Side-chain swaps in a nanobody against a heavy metal transporter

The target is a heavy metal transporter from a Clostridiales bacterium, possibly just one domain of it. The site spans a helical face, neighbouring strands and the end of the chain.

Target sequence: MKKKFILEGLGCANCASKMEKAISKLPGVNEASINFMFKKLVIDADDDKMPSVIEEAEKIVRRIEPDTRMVPAI

Starting nanobody: EVQLVESGGGVVQPGGSLRLSCVASRISFSLLYMAWYRQTPGNQRDWLATIFRFGRQDYADSVKGRFTVSRDNAKNTVYLQMNSLRPEDTALYYCRDILDDYWGQGTLVTVSS

Structure prediction before any mutation:
């Protein structure tokens, strides 16, 4: 399944690249991408892994940029 | 199939409080990642708060310190406690199941003298 998030407060392109790499390595992730211009994170992960992937991705985002929030996109 | 039903909306004076409820039918663990939104006429739905599987919470700056999200898994319910309400909080309030992308029908909150 694919889930989309807005990274509110994302201000560092290098940080976004680090987030993208780390999230892509999480178990069950097929693909993760961050568009820095639009502050958009897209995660494609196995359906049964998506709950844990979201939790771990949020931890990664907060660790790399503490003021950045992972907000569910509409 | 999951249905989300919001309740607790109404008319309240500025400075007042309301507690909204969002009850999920059928499947309790589908409440893993829940969010509250609100919408005024002619505008997009605005994100307010998210409550994660193990109780972690995030808030939009516009409501931080005034609104509190909580959950009661035994009742398949998520709550939004709204304090210090202002006229600009007048809106239709929605809950959303983030994982399965279900929305409730909304509950109307009017903050007026």
């Amino acid at each position: 399944m694919k889930k989309k998030f807005i990274l509110e407060g994302l201000g560092c392109a290098n940080c976004a690249s680090k987030m993208e790499k780390a999230i892509s390595k999480l178990p069950g992730v097929n693909e993760a991408s961050i568009n820095f211009m639009f502050k958009k994170l897209v995660i494609d992960a196995d359906d049964d892994k998506m709950p844990s992937v979201i939790e771990e991705a949020e931890k990664i985002v907060r660790r790399i940029e503490p003021d950045t929030r992972m907000v569910p996109a509409i | 199939e999951v249905q989300l039903v919001e309740s607790g909306g109404g008319v309240v004076q500025p400075g007042g409080s309301l507690r909204l409820s969002c009850v999920a039918s059928r499947i309790s663990f589908s409440l893993l990642y829940m969010a509250w939104y609100r919408q005024t006429p002619g505008n997009q739905r605005d994100w307010l708060a998210t409550i994660f599987r193990f109780g972690r919470q995030d808030y939009a700056d516009s409501v931080k310190g005034r609104f509190t999200v909580s959950r009661d898994n035994a009742k398949n319910t998520v709550y939004l406690q709204m304090n210090s309400l202002r006229p600009e909080d007048t809106a239709l309030y929605y809950c959303r199941d983030i994982l399965d992308d279900y929305w409730g029908q909304g509950t109307l909150v009017t903050v007026s003298s």

All structures and binding outcomes here come from computation, not measurement. Each mutant is compared with the parent, the best design so far. Numbering is sequential along each chain, and residues belong to the nanobody unless marked as the target's.

Problem: What does Arg96→Gly do in CDR3?

Solution: It is predicted to diminish binding sharply. Arg96 hydrogen-bonds to the backbone of target Ala73, and the mutant has no reliable pose. Glycine removes the side chain and may also loosen the loop.

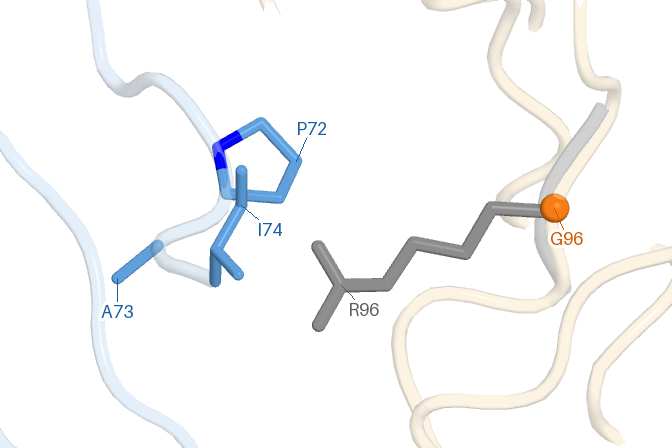
Arg96→Gly on the parent's pose, old side chain gray and new residue orange, with target Pro72, Ala73 and Ile74 in blue. Here and below, any dashes link polar atoms that lie close in one sampled model; the discussion ignores those that don't recur across predictions.

Problem: How does Arg56→Lys fare in CDR2?

Solution: Predicted binding diminishes. Arg56 forms a salt bridge with target Glu58 and lies against target Arg62, whereas the mutant cannot be placed with confidence. Lysine keeps the charge, so arginine's reach or flat tip probably matters.

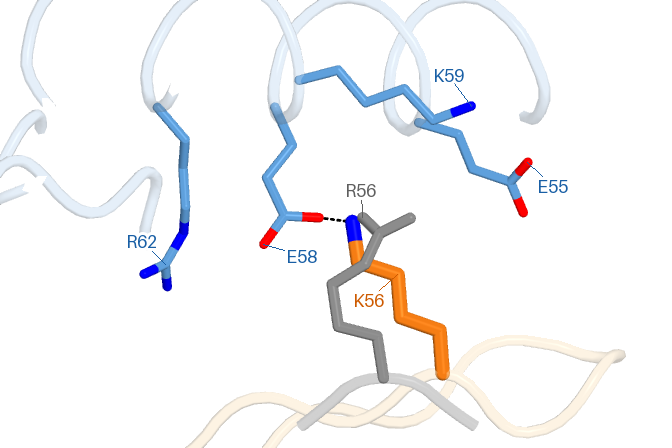
Arg56→Lys beside target Glu58 and Arg62.

Problem: What follows from Phe54→Asp, Arg56→Thr and Ile98→Glu?

Solution: Together they are predicted to diminish binding greatly. The old residues touch target Glu55, Glu58 and Pro72, respectively, and no dependable pose emerges without them. Adding two acids and removing a base plausibly suits the glutamate-bearing helix poorly.

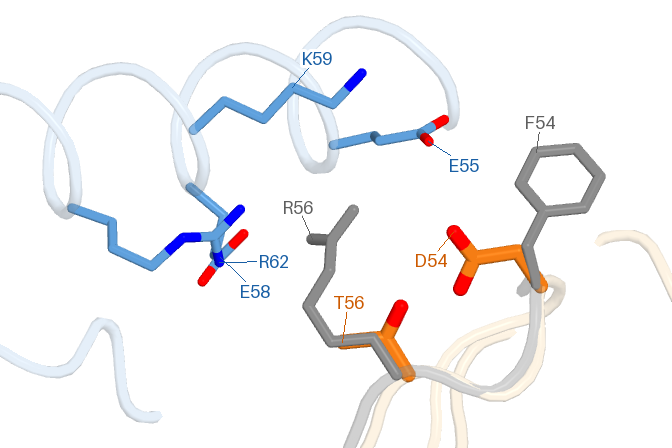
Phe54→Asp and Arg56→Thr on the parent's pose, near target Glu55 and Glu58.

Problem: What about Arg53→Asn in CDR2?

Solution: Modelled binding diminishes steeply. The mutant's placement is uncertain, and since Arg53 only grazes target Pro51, the contacts do not explain the loss.

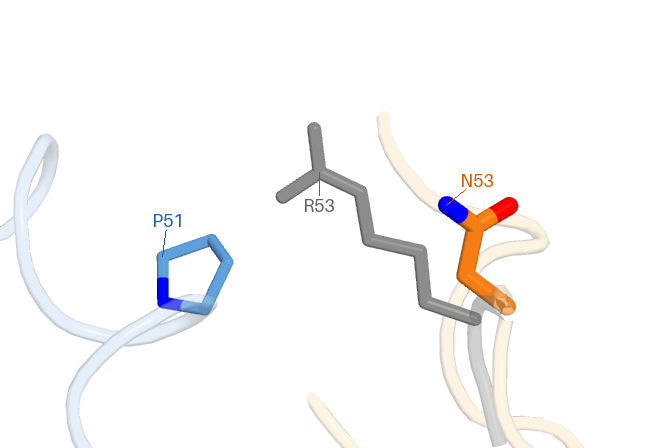
Arg53→Asn on the parent's pose, near target Pro51.

Problem: How do Tyr33→Gly and Arg56→Ser act together?

Solution: The pair is predicted to diminish binding severely. Tyr33 in CDR1 covers target Pro51 and Ile54 and hydrogen-bonds to that proline's backbone. Losing both the ring and the Arg56 salt bridge may be why no convincing pose remains.

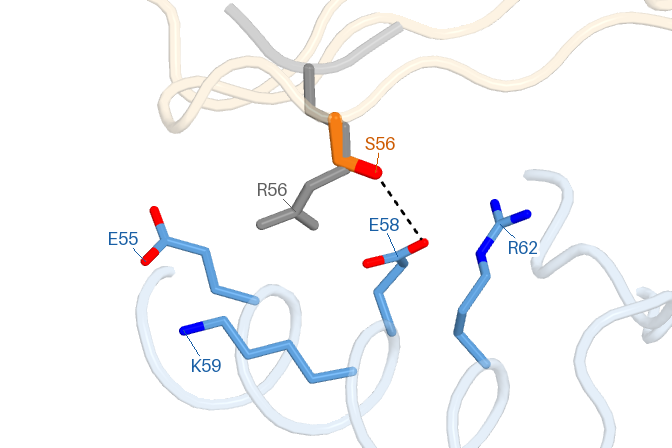
Arg56→Ser beside target Glu58 and Arg62.

Problem: What comes of Leu99→Tyr in CDR3?

Solution: This swap is predicted to diminish binding. Leu99 rests on target Pro51 while its backbone hydrogen-bonds to target Lys3. Tyrosine may be too bulky here, though there is no trustworthy pose to show it.

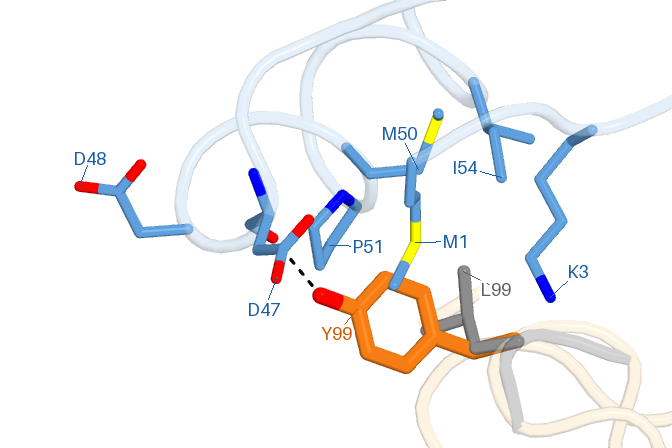
Leu99→Tyr among target Lys3, Met50 and Pro51.

Problem: What happens with Tyr33→Phe and Phe54→Ser?

Solution: They are predicted to boost binding greatly, and this mutant becomes the parent. Phe33 gives up the hydrogen bond but still covers target Pro51 and Ile54, and now meets target Glu55. Where Phe54 leaned on that glutamate, Ser54 hydrogen-bonds to it through side chain and backbone, and Arg53 adds packing and a backbone bond. Polar partners may suit the acid better, but neither swap is tested alone.

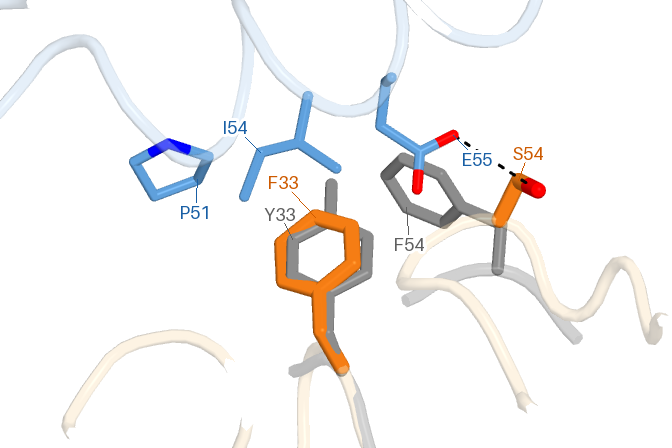
Tyr33→Phe and Phe54→Ser with target Pro51, Ile54 and Glu55.

Problem: What does Arg96→Gly do in this parent?

Solution: Again it is predicted to diminish binding sharply. The mutant lacks a credible pose, suggesting that the bond to target Ala73, or arginine's support of CDR3, still matters.

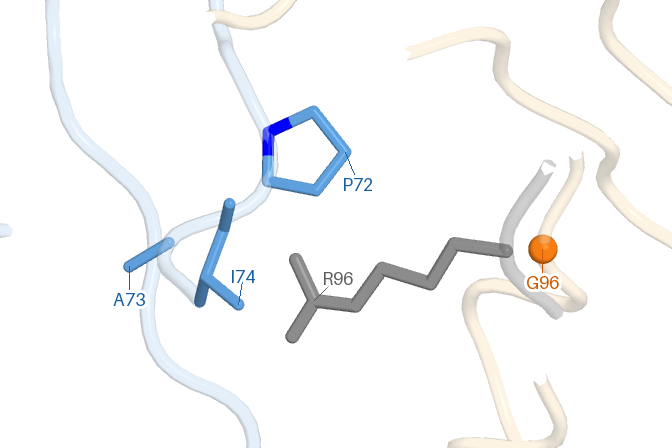
Arg96→Gly near target Pro72, Ala73 and Ile74.

Problem: How do Phe33→Tyr, Phe52→Leu and Tyr59→Ser fare?

Solution: Computed binding diminishes greatly. Tyr33 shifts toward target Phe5 and Pro72, and Leu52 touches target Glu55 where Phe52 covered target Ile54 and Glu58. Arg53 loses its helix contacts. New links, from the Ser59 backbone to target Arg69 and from Asp58 to target Arg62, apparently cannot compensate.

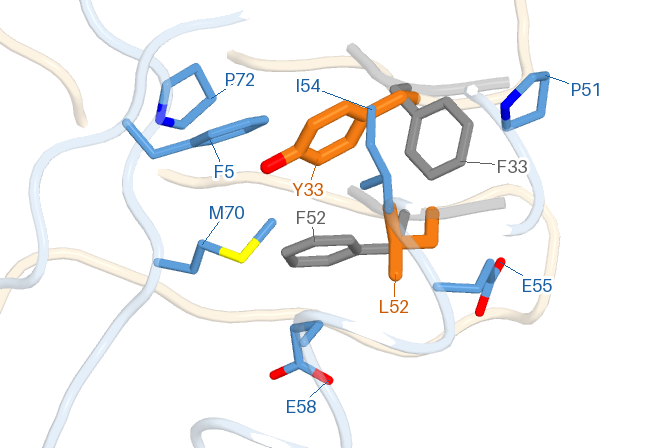
Phe33→Tyr and Phe52→Leu among target Phe5, Ile54, Glu55 and Pro72.

Problem: What is the effect of Ser30→Arg, Phe52→Trp and Gln57→Thr?

Solution: The trio is predicted to boost binding and is carried forward. Trp52 keeps target Ile54 and Glu58 covered, and its larger ring also reaches target Met70, although Arg53 and Ser54 lose their backbone bonds to target Glu55. Positions 30 and 57 make no lasting contact before or after, so tryptophan is the likeliest, though unproven, contributor.

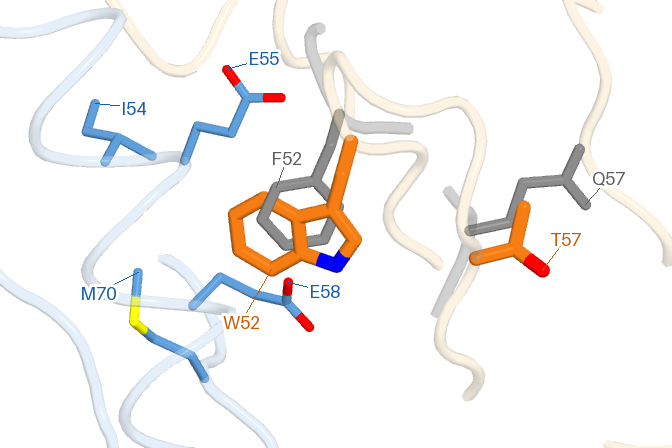
Phe52→Trp and Gln57→Thr with target Ile54, Glu58 and Met70.

Problem: What about Trp52→Val, Asp58→Glu and Ile98→Phe?

Solution: These swaps are predicted to diminish binding. The nanobody's Glu58 gains salt bridges to target Arg62 and Arg69, and Phe98 adds packing against target Lys3 and Phe5. However, Val52 merely brushes target Glu55, and Phe33 leaves target Pro51 and Glu55. The lost helix packing seems to outweigh the gains.

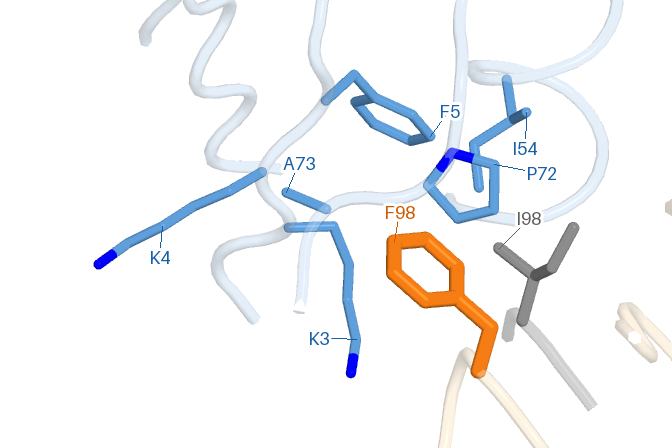
Ile98→Phe beside target Lys3, Phe5 and Pro72.

Problem: Where do Arg53→Ser and Asp58→Ile lead?

Solution: Predicted binding is much diminished. The salt bridge from Arg53 to target Glu55 becomes a hydrogen bond, and Phe33 loses that glutamate. Ile58 removes a like charge near target Glu58 but scarcely reaches the adjacent strand. Either swap could be responsible.

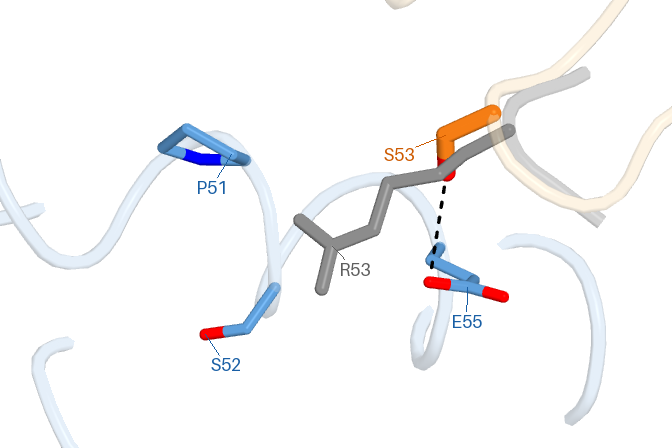
Arg53→Ser near target Pro51, Ser52 and Glu55.

Problem: What results from Ser54→Leu and Arg56→Asp?

Solution: They are predicted to diminish binding heavily, with no settled pose. Ser54 has only a faint contact to lose, but Asp56 would put an acid where arginine paired with target Glu58, making repulsion a likely factor.

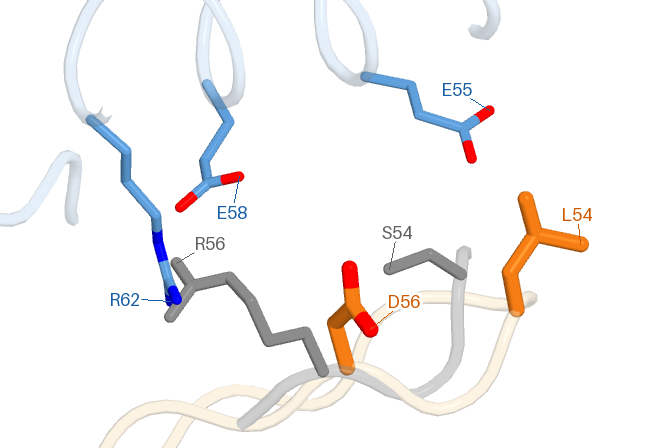
Ser54→Leu and Arg56→Asp with target Glu55, Glu58 and Arg62.

Problem: What does Trp52→Ile do alone?

Solution: Modelled binding diminishes steeply. Ile52 touches only target Glu55, giving up target Ile54, Glu58 and Met70. The backbone bonds from Arg53 and Ser54 return, so the broad ring appears to be worth more than they are.

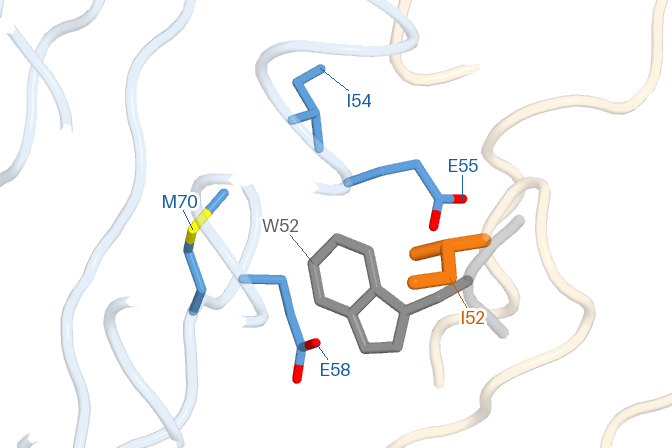
Trp52→Ile among target Ile54, Glu55, Glu58 and Met70.

Problem: How does Arg53→Lys compare?

Solution: It is predicted to leave binding essentially unchanged, and the parent stays. Lysine lies against target Glu55 without arginine's salt bridge, suggesting that a long, positive side chain is enough.

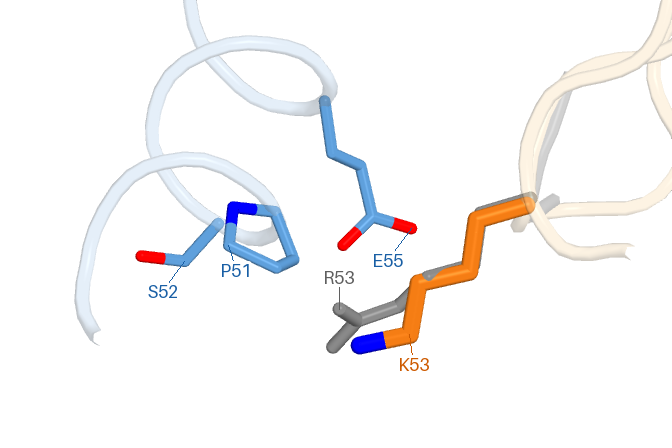
Arg53→Lys near target Pro51, Ser52 and Glu55.

Problem: What happens with Leu99→Val?

Solution: The swap is predicted to diminish binding. Valine retains the backbone bond to target Lys3 and the contact with target Pro51, but seems too short to reach target Met50 as leucine does.

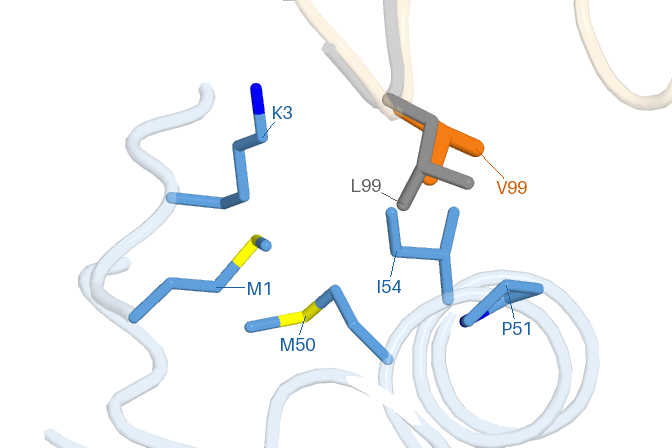
Leu99→Val among target Lys3, Met50 and Pro51.

Problem: What do Phe33→Met and Ser54→Phe bring?

Solution: Computed binding diminishes greatly. Met33 holds target Ile54 but loses target Pro51 and Glu55, perhaps for want of a flat ring. Phe54 settles against that glutamate and Asp101 pairs with target Lys3, without making up the difference.

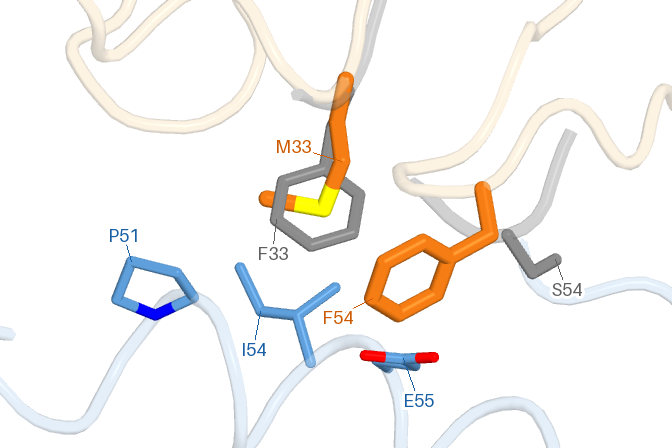
Phe33→Met and Ser54→Phe with target Pro51, Ile54 and Glu55.

Problem: How does Asp100→Phe fare in CDR3?

Solution: It is predicted to boost binding, giving a new parent. Asp100 only skims target Lys3, and Phe100 makes no persistent contact. Neighbouring Asp101 gains a salt bridge to that lysine, although the positive Arg96 now lies near it too. The benefit is probably indirect, perhaps through loop shape.

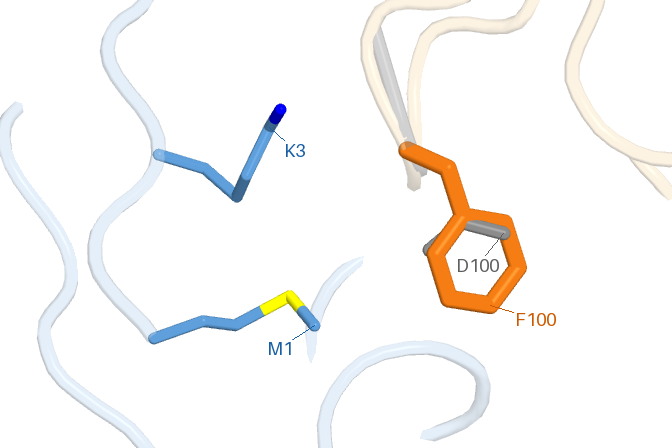
Asp100→Phe near target Met1 and Lys3.

Problem: What follows from Ala35→Tyr, Trp52→Met and Tyr59→Val?

Solution: The combination is predicted to diminish binding. Tyr35 reaches target Pro72, which alanine did not, and Val59 preserves the backbone bond to target Arg69. Met52 stays on the helix but misses target Met70, a plausible cost.

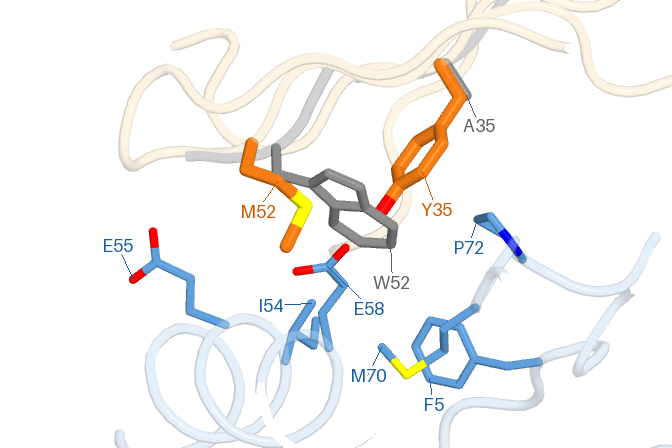
Ala35→Tyr and Trp52→Met among target Ile54, Met70 and Pro72.

The best design overall carries Ser30→Arg, Tyr33→Phe, Phe52→Trp, Phe54→Ser, Gln57→Thr and Asp100→Phe, which together are predicted to boost binding greatly over the start.

Final nanobody: EVQLVESGGGVVQPGGSLRLSCVASRISFRLLFMAWYRQTPGNQRDWLATIWRSGRTDYADSVKGRFTVSRDNAKNTVYLQMNSLRPEDTALYYCRDILFDYWGQGTLVTVSS

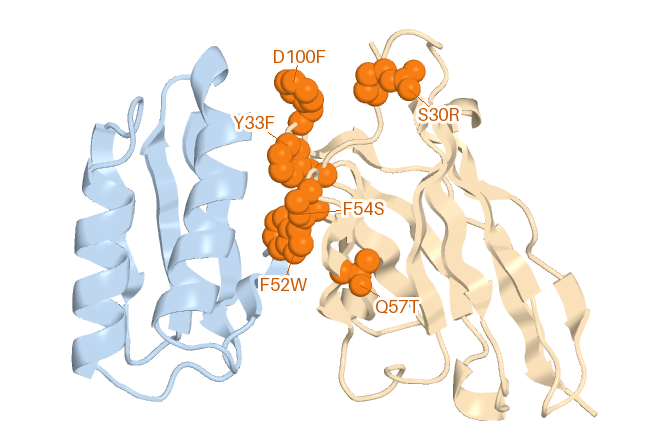
The final complex, target pale blue and nanobody pale orange, with changed side chains as orange spheres.

Against this target, the predictions favor aromatic cover around target Ile54: phenylalanine at 33, and tryptophan at 52 to reach target Met70. Beside target Glu55 and Glu58, they favor arginine or lysine at 53, arginine at 56 and, alongside Phe33, a small polar serine at 54.

In CDR3 they favor Arg96 against the target's tail, leucine at 99 against target Met50 and Pro51, and phenylalanine over aspartate at 100, with Asp101 meeting target Lys3. Tyr37, Trp47, Asp61 and Trp103 contact the target's last strand and tail, but are never varied.

The predictions discourage shrinking 52, placing glycine at 96, resizing 99, or bringing acids toward the helix's glutamates. Extra contacts elsewhere do not rescue the mutants that give up aromatic packing on the helix.